The target is a PDZ domain-containing protein from Bacillales.

Target sequence: NAVIAAYQKAGKQVKYSFNGIFASSVVSDMPAKGKIEVGDKIISADGKTYESAEKLIDYISSKKAGEKVTFHIERDTKEKTVVIVLKSFPDDPKRAGIGVALYTDRNVKV

Starting nanobody, numbered sequentially along the chain: QVQLQESGGGLVQSGGSLRLSCAASRNIDSFGTMGWYRQAPGNQRELVASITSRGSTNYVDSVKGRFTISRDIAENTVYLQMNSLNPEDTAVYYCKGRDYGPEPELDYWGKGTQVTVSS

Here is the predicted structure of the unmutated complex.
Amino acid sequence: NAVIAAYQKAGKQVKYSFNGIFASSVVSDMPAKGKIEVGDKIISADGKTYESAEKLIDYISSKKAGEKVTFHIERDTKEKTVVIVLKSFPDDPKRAGIGVALYTDRNVKV
Amino acid sequence: QVQLQESGGGLVQSGGSLRLSCAASRNIDSFGTMGWYRQAPGNQRELVASITSRGSTNYVDSVKGRFTISRDIAENTVYLQMNSLNPEDTAVYYCKGRDYGPEPELDYWGKGTQVTVSS
Repeated sequence: NAVIAAYQKAGKQVKYSFNGIFASSVVSDMPAKGKIEVGDKIISADGKTYESAEKLIDYISSKKAGEKVTFHIERDTKEKTVVIVLKSFPDDPKRAGIGVALYTDRNVKV
Repeated sequence: QVQLQESGGGLVQSGGSLRLSCAASRNIDSFGTMGWYRQAPGNQRELVASITSRGSTNYVDSVKGRFTISRDIAENTVYLQMNSLNPEDTAVYYCKGRDYGPEPELDYWGKGTQVTVSS
């Protein structure tokens, strides 16, 4: 903390490690319920890894209701594959999703 | 169970400055957006300033040029520097963190810190 602050004042760069993308919420009436759980690490979607939750969300949001996404996830140190079919949102039928909130976990490297 | 804790509020004379801090129990870089909101008595909570995970900032017009949102990833803290304060800035200030999703978005709120600006 004091060490990190001194580094920044001296103009030194602070680097970050990527730990993964994780589920923080799952909506009961949406397709991810029962397939993704809070705390799951999302390893890939349709065979591709993402650098952030934002990028992964962009990908999922680009798909339409009725389309599927195949996720590789890690839960309790075990890898799993889940297939989720997108559903229209009840309050905005033009948008589709799976009903999860995601976050990116990173650590500071000095 | 994300926790956000604000500090730095208090009583200040008009024209003065305060810096608010928001400490988080999860890496602040893990949120899609963090921000500061305020609520005066009888009003709805309103956005003051926000900062995205990539560092883009947004401010409500009434605070532009006076307030600066920033973050220190190493200290895991989001700041709101408030300069040239006036009595209209009097409110409870809340820190917010948001996780994104294709639905739902999930908001995390602090308990708030009082800022009182005397004329």

All structures here are computed, so every effect on binding is a prediction, not a measurement.

## Mutant 1: Pro102

With leucine in place of Pro102 in the binder's CDR3 loop, the mutant is predicted to bind far worse than the parent sequence. The proline rests against the target's Ile57, Ile60 and Val100, whereas the mutant has no reliable placement. Leucine is also nonpolar, which suggests that proline's compact shape or backbone rigidity matters.

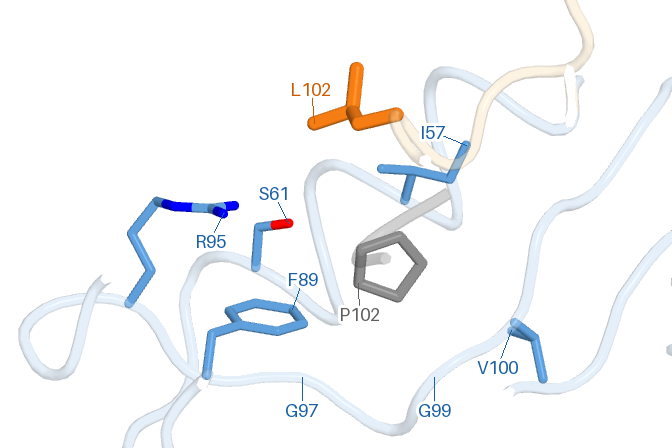
Leucine (orange) in place of Pro102 (gray), overlaid on the parent pose, with target residues including Ile57, Phe89 and Val100 in blue. Only one of the repeated predictions is pictured each time, with dashes for its possible hydrogen bonds; only those that persist from model to model count as bonds in the text.

## Mutant 2: Asp99 and Glu103

With methionine in place of Asp99 and isoleucine in place of Glu103, both in CDR3, affinity is estimated to be much lower than the parent's. Asp99 hydrogen bonds to target Ser24, while Glu103 forms a salt bridge with target Arg95. Nonpolar side chains can supply neither interaction, but the mutant's binding geometry is uncertain and the two effects cannot be separated.

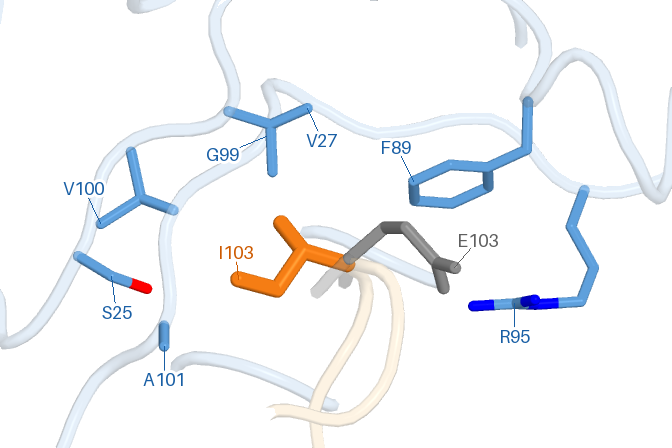
Isoleucine in place of Glu103, with target Phe89, Arg95 and Val100.

## Mutant 3: Tyr100

Histidine in place of Tyr100 in CDR3 moves predicted binding downward. The tyrosine lies against target Glu54, and its backbone hydrogen bonds to that of target Leu102. The smaller ring may support this version of the loop less well, although the mutant cannot be positioned firmly enough to tell.

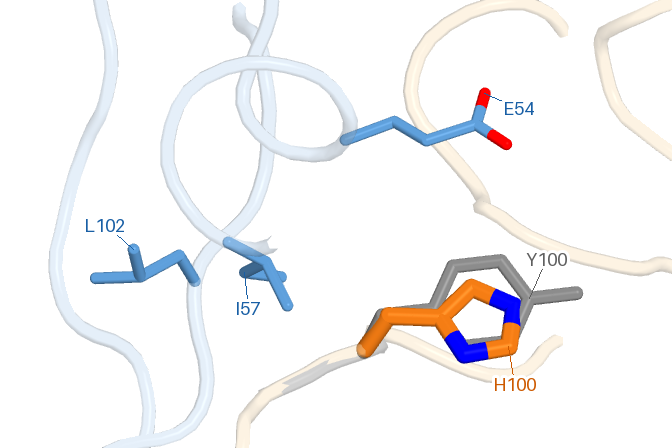
Histidine in place of Tyr100, with target Glu54, Ile57 and Leu102.

## Mutant 4: Asp99

For the binder carrying glutamate in place of Asp99, modeled association is strongly disfavored relative to the parent. No dependable complex emerges, even though the charge is conserved. The hydrogen bond to target Ser24 may require the shorter reach of aspartate.

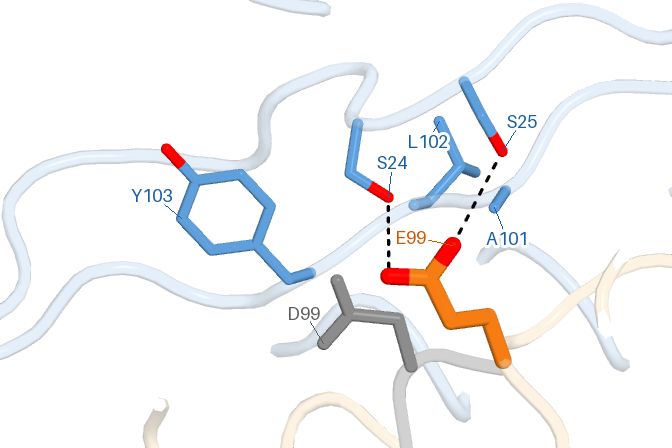
Glutamate in place of Asp99, with target Ser24, Leu102 and Tyr103.

## Mutant 5: Gly101

With alanine in place of Gly101 in CDR3, the interface is predicted to be far weaker. The glycine only grazes the target's Ile57, Val100, Ala101 and Leu102, yet adding a methyl group leaves the binding mode unresolved. Perhaps there is no room for a side chain, or the loop needs backbone angles that glycine adopts most easily.

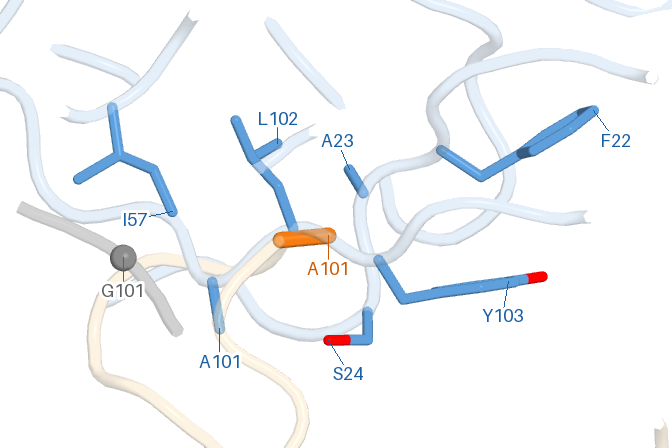
Alanine in place of Gly101, overlaid on the parent pose, with target Ile57, Ala101 and Leu102.

## Mutant 6: Asp99 and Pro102

With valine in place of Asp99 and serine in place of Pro102, estimated affinity falls far below the parent's. Valine cannot reproduce the hydrogen bond to target Ser24, and serine offers little nonpolar surface to target Ile57, Ile60 and Val100. Either mutation could explain why this mutant finds no convincing fit.

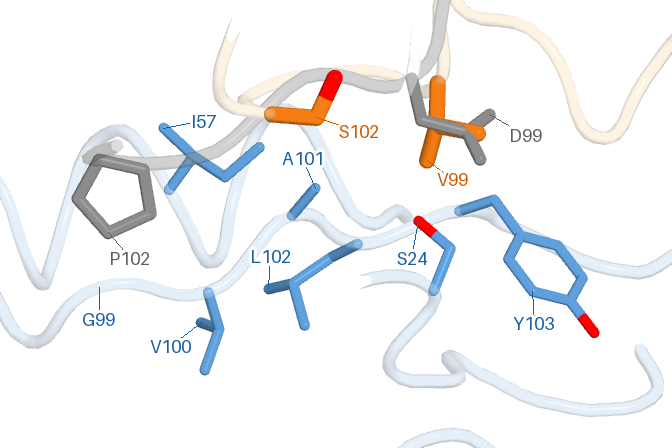
Valine in place of Asp99 and serine in place of Pro102, overlaid on the parent pose, with target Ser24, Ile57 and Val100.

## Mutant 7: Pro102

Tyrosine in place of Pro102 sends predicted binding sharply downward. No trustworthy arrangement replaces the proline's contacts with target Ile57, Ile60 and Val100. Since aromatic and aliphatic replacements both fare poorly, the likely requirement is the proline ring itself.

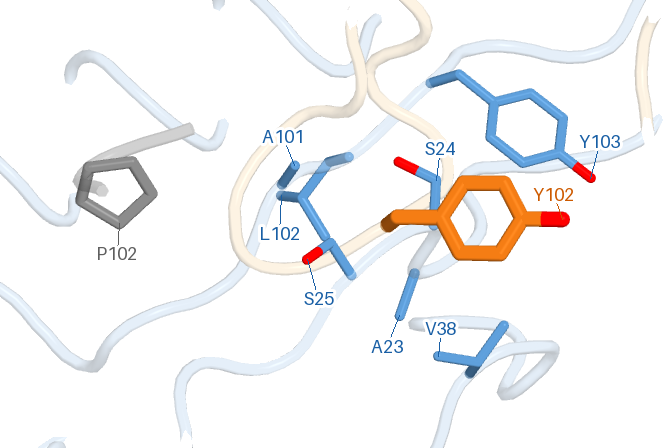
Tyrosine in place of Pro102, overlaid on the parent pose, with target Ser24, Val38 and Leu102.

## Mutant 8: Glu103 and Leu106

For the binder carrying tyrosine in place of Glu103 and lysine in place of Leu106, both in CDR3, modeled association is favored over the parent. Glu103 touches target Phe89, pairs with Arg95 and makes a backbone hydrogen bond to Val100, but it also sits near the target's negatively charged Asp91. Tyrosine gives up those polar bonds, spreads against the target's Val27, Met30, Phe89 and Pro90, and hydrogen bonds to target Asp29. At binder position 106, contact shifts from target Ser24 to Ser25.

An aromatic ring with a hydroxyl tip plausibly suits this nonpolar patch and its acidic edge, although neither mutation is tested alone. Both are carried forward in the new parent sequence.

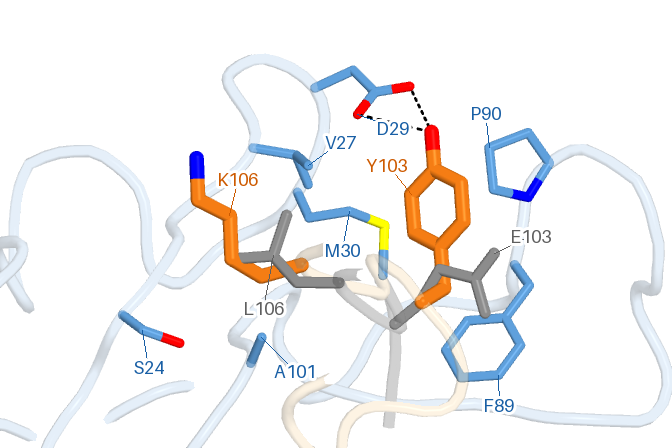
Tyrosine in place of Glu103 and lysine in place of Leu106, with target Ser24, Val27, Asp29, Met30, Phe89 and Pro90.

## Mutant 9: Tyr103 and Lys106

With lysine in place of the binder's Tyr103 and arginine in place of Lys106, the mutant is predicted to bind far worse than the new parent. Its position on the target is uncertain. Losing the ring that covers target Val27, Met30, Phe89 and Pro90 seems the likelier cause, but the bulkier arginine near target Ser25 may contribute.

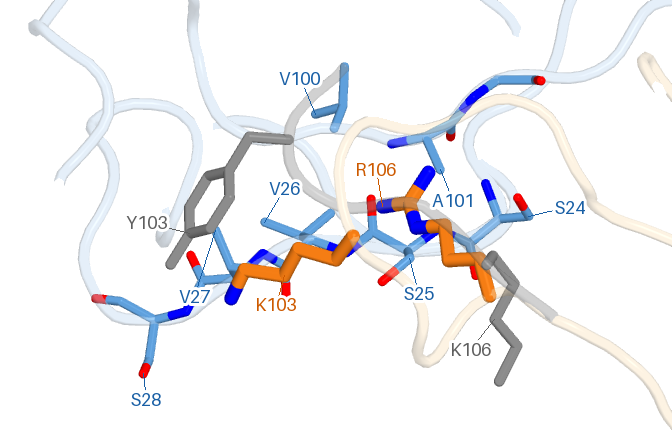
Lysine in place of Tyr103 and arginine in place of Lys106, overlaid on the parent pose, with target Ser24, Ser25 and Val27.

## Mutant 10: Asn27 and Gly55

With glutamate in place of Asn27 in CDR1 and glutamine in place of Gly55 in CDR2, affinity is estimated to be lower than the parent's. Asn27 hydrogen bonds to the backbone of target Arg106, whereas glutamate merely brushes Arg106, Asn107 and Val108. Unlike the amide, a carboxylate cannot donate a hydrogen bond, which may explain the loss. Binder position 55 makes no persistent target contact in either form, though an indirect effect remains possible.

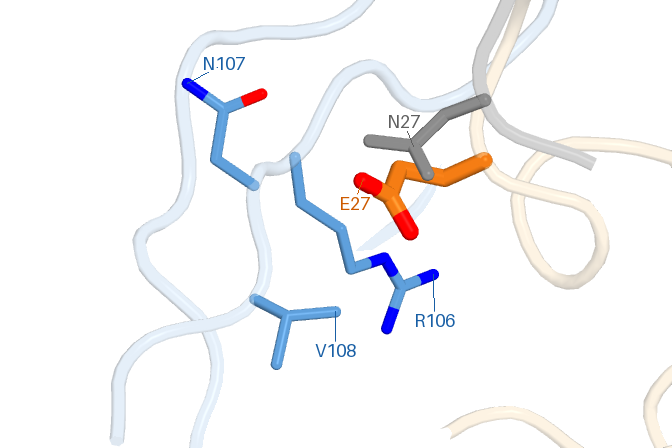
Glutamate in place of Asn27, with target Arg106, Asn107 and Val108.

## Mutant 11: Pro104

Threonine in place of Pro104 in CDR3 shifts computed binding steeply downward. The proline nestles against target Val27, Gly99 and Val100, while the mutant lacks a well-defined bound structure. Threonine is more polar and less constrained, so it may disturb both the packing and the loop's shape.

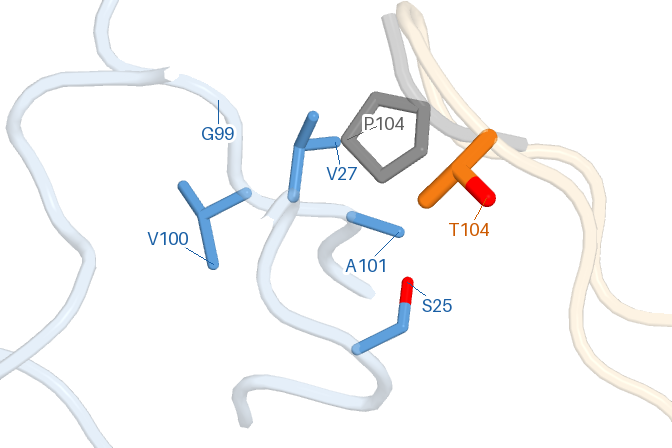
Threonine in place of Pro104, with target Val27, Gly99 and Val100.

## Mutant 12: Gly101

For the binder carrying arginine in place of Gly101, association is predicted to be heavily disfavored. The glycine now just skims target Ile57 and Val100, and the mutant cannot be placed with assurance. Together with the alanine result, this suggests that the position tolerates neither small nor large side chains.

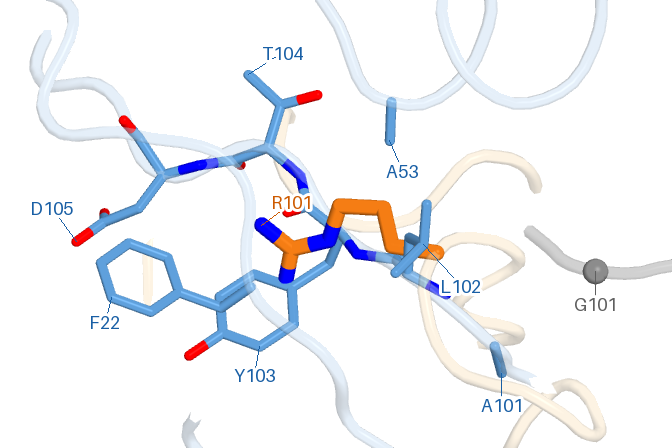
Arginine in place of Gly101, overlaid on the parent pose, with target Phe22, Leu102 and Tyr103.

## Mutant 13: Tyr100

With histidine in place of Tyr100, now alongside the binder's Tyr103 and Lys106, the mutant is predicted to bind better than the parent. Histidine keeps the backbone hydrogen bond to target Leu102 and loses the tyrosine's packing against target Ala53 and Glu54, so the contacts do not explain the gain.

The same mutation is unfavorable in mutant 3, which indicates that its effect depends on the rest of the loop. This mutant becomes the parent sequence.

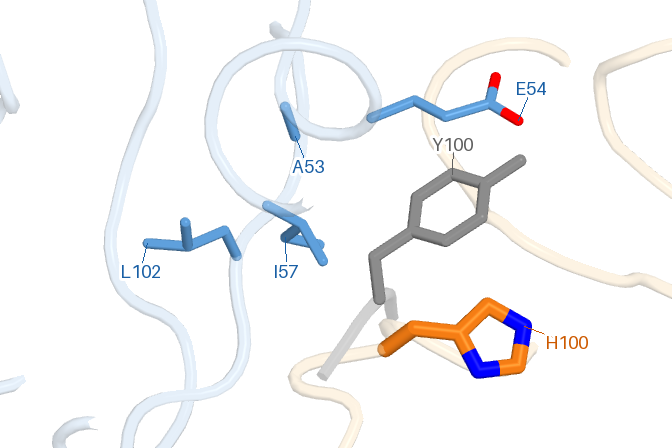
Histidine in place of Tyr100, with target Ala53, Glu54, Ile57 and Leu102.

## Mutant 14: Arg26 and Ser30

With asparagine in place of both Arg26 and Ser30 in CDR1, estimated affinity is far lower than the parent's. Arg26 leans on the target's Tyr103, while Ser30 makes only glancing contact with that residue and Thr104. Asparagine may be too short to stand in for arginine, but the modeled complex is unreliable and either mutation could be responsible.

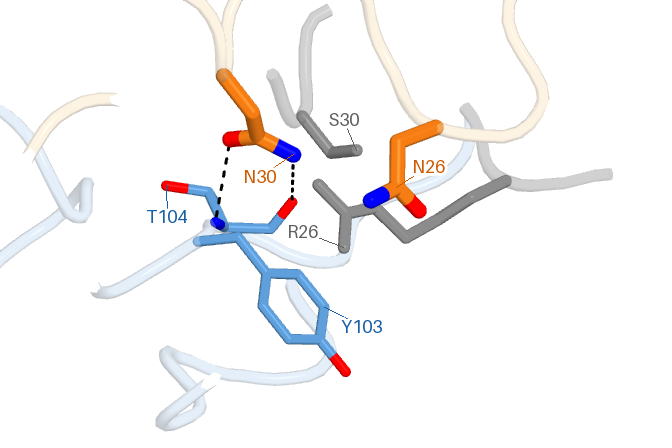
Asparagine in place of both Arg26 and Ser30, with target Tyr103 and Thr104.

## Mutant 15: His100

Tryptophan in place of His100 moves expected binding downward. The backbone hydrogen bond to target Leu102 survives, but the binder's Ser53 in CDR2 loses its hydrogen bond to target Glu54. The bulky indole may unsettle this neighboring part of the interface.

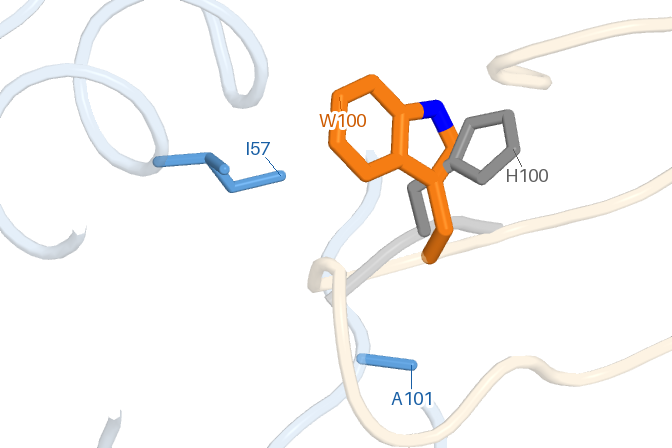
Tryptophan in place of His100, with target Ile57 and Ala101.

## Mutant 16: Arg26

For the binder carrying alanine in place of Arg26, computed association is much less favorable than for the parent. No clear binding mode remains, and this single mutation shows that Arg26 matters in its own right. Its long side chain and flat, charged tip probably suit the aromatic ring of target Tyr103 in a way that a methyl group cannot.

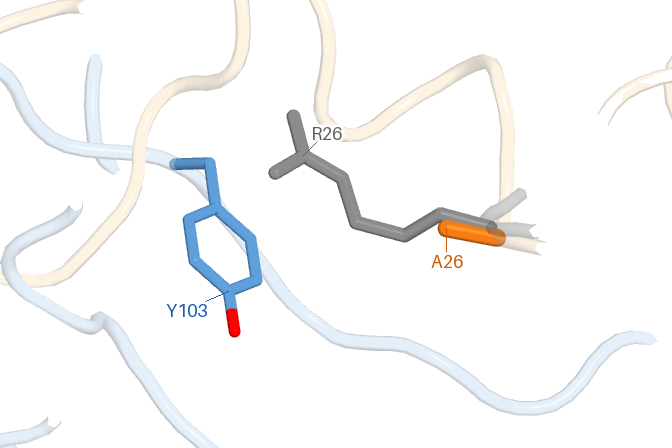
Alanine in place of Arg26, overlaid on the parent pose, with target Tyr103.

## Mutant 17: Asn27

With phenylalanine in place of Asn27, the interface is predicted to be far weaker. The ring meets target Tyr16, Arg106, Asn107 and Val108, but the hydrogen bond to the Arg106 backbone disappears. Elsewhere, the binder's His100 gains contact with target Ala53 and Glu54, and its Pro104 with target Ser25.

Against these gains, binder Asp29 loses its hydrogen bond to target Tyr16, framework Ile73 parts from target Val108, and binder Asp99 from target Tyr103. Added nonpolar contact apparently does not repay the disruption.

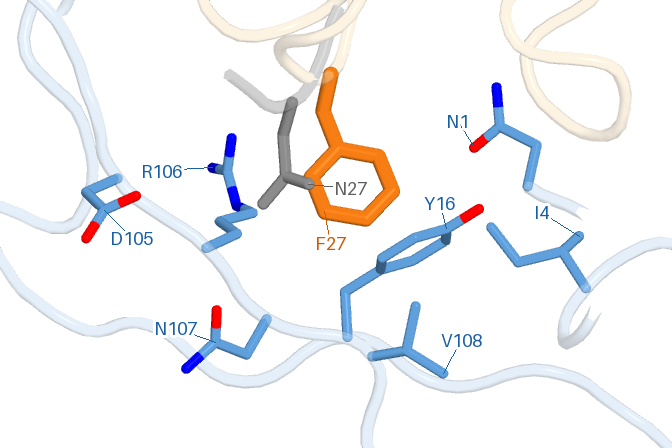
Phenylalanine in place of Asn27, with target Tyr16, Arg106, Asn107 and Val108.

## Mutant 18: Pro104

With glycine in place of Pro104, affinity is estimated to be far below the parent's. Glycine removes the ring that meets target Val27, Gly99 and Val100, and the binder's placement becomes doubtful. As with threonine, lost packing and a looser backbone are plausible causes.

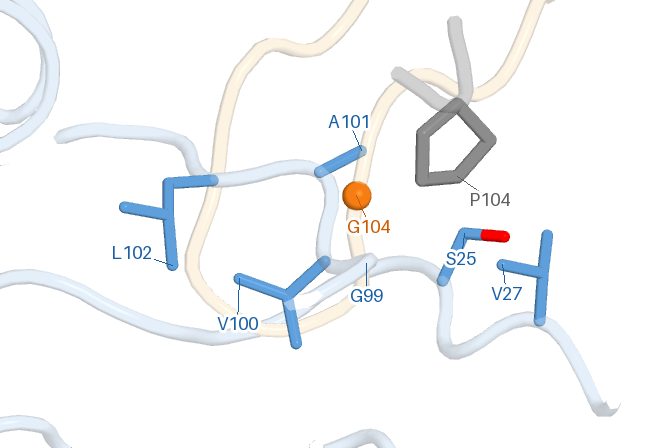
Glycine in place of Pro104, overlaid on the parent pose, with target Val27, Gly99 and Val100.

## The resulting design

The best design is mutant 13, with histidine in place of Tyr100, tyrosine in place of Glu103 and lysine in place of Leu106. It is predicted to bind far better than the starting nanobody, and its interface is modeled with confidence.

Final sequence: QVQLQESGGGLVQSGGSLRLSCAASRNIDSFGTMGWYRQAPGNQRELVASITSRGSTNYVDSVKGRFTISRDIAENTVYLQMNSLNPEDTAVYYCKGRDHGPYPEKDYWGKGTQVTVSS

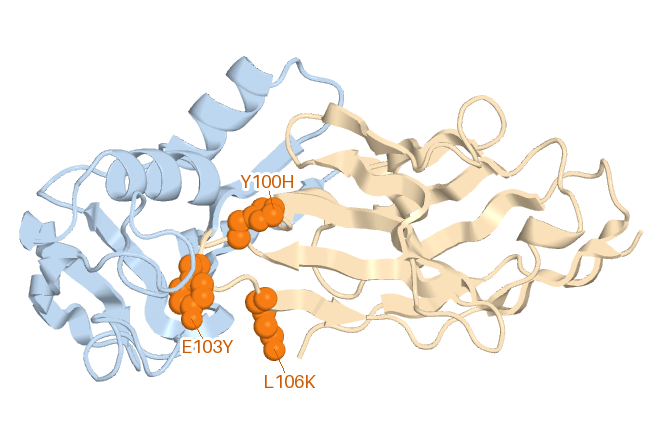
The whole final complex, with the target in pale blue, the binder in pale orange and the mutated side chains as orange spheres.

The predictions favor a CDR3 that keeps Asp99, Gly101, Pro102 and Pro104. The short aspartate hydrogen bonds to target Ser24, while the glycine and prolines probably set the loop's shape. In the final complex, Pro102 meets target Phe89, and Pro104 covers target Val27, Gly99 and Val100.

Within this loop, the models prefer tyrosine at binder position 103, against the target's Val27, Met30, Phe89 and Pro90, together with lysine at 106 beside target Ser25. With that pair present, histidine is favored over tyrosine or tryptophan at binder position 100, whose backbone bonds to target Leu102.

In CDR1, the predictions favor the long Arg26 against target Tyr103 and the small, polar Asn27 at the backbone of target Arg106. Other binder residues contribute contacts but are untested by mutation: Asp29 and Arg54 form salt bridges with target Arg106 and Asp58, respectively, Ser53 bonds to target Glu54, and Ile73 lies against target Tyr16 and Val108.

The predictions argue against lengthening the binder's Asp99, adding a side chain at 101, replacing Pro102 or Pro104, shortening Arg26, or trading the hydrogen bond of Asn27 for aromatic bulk.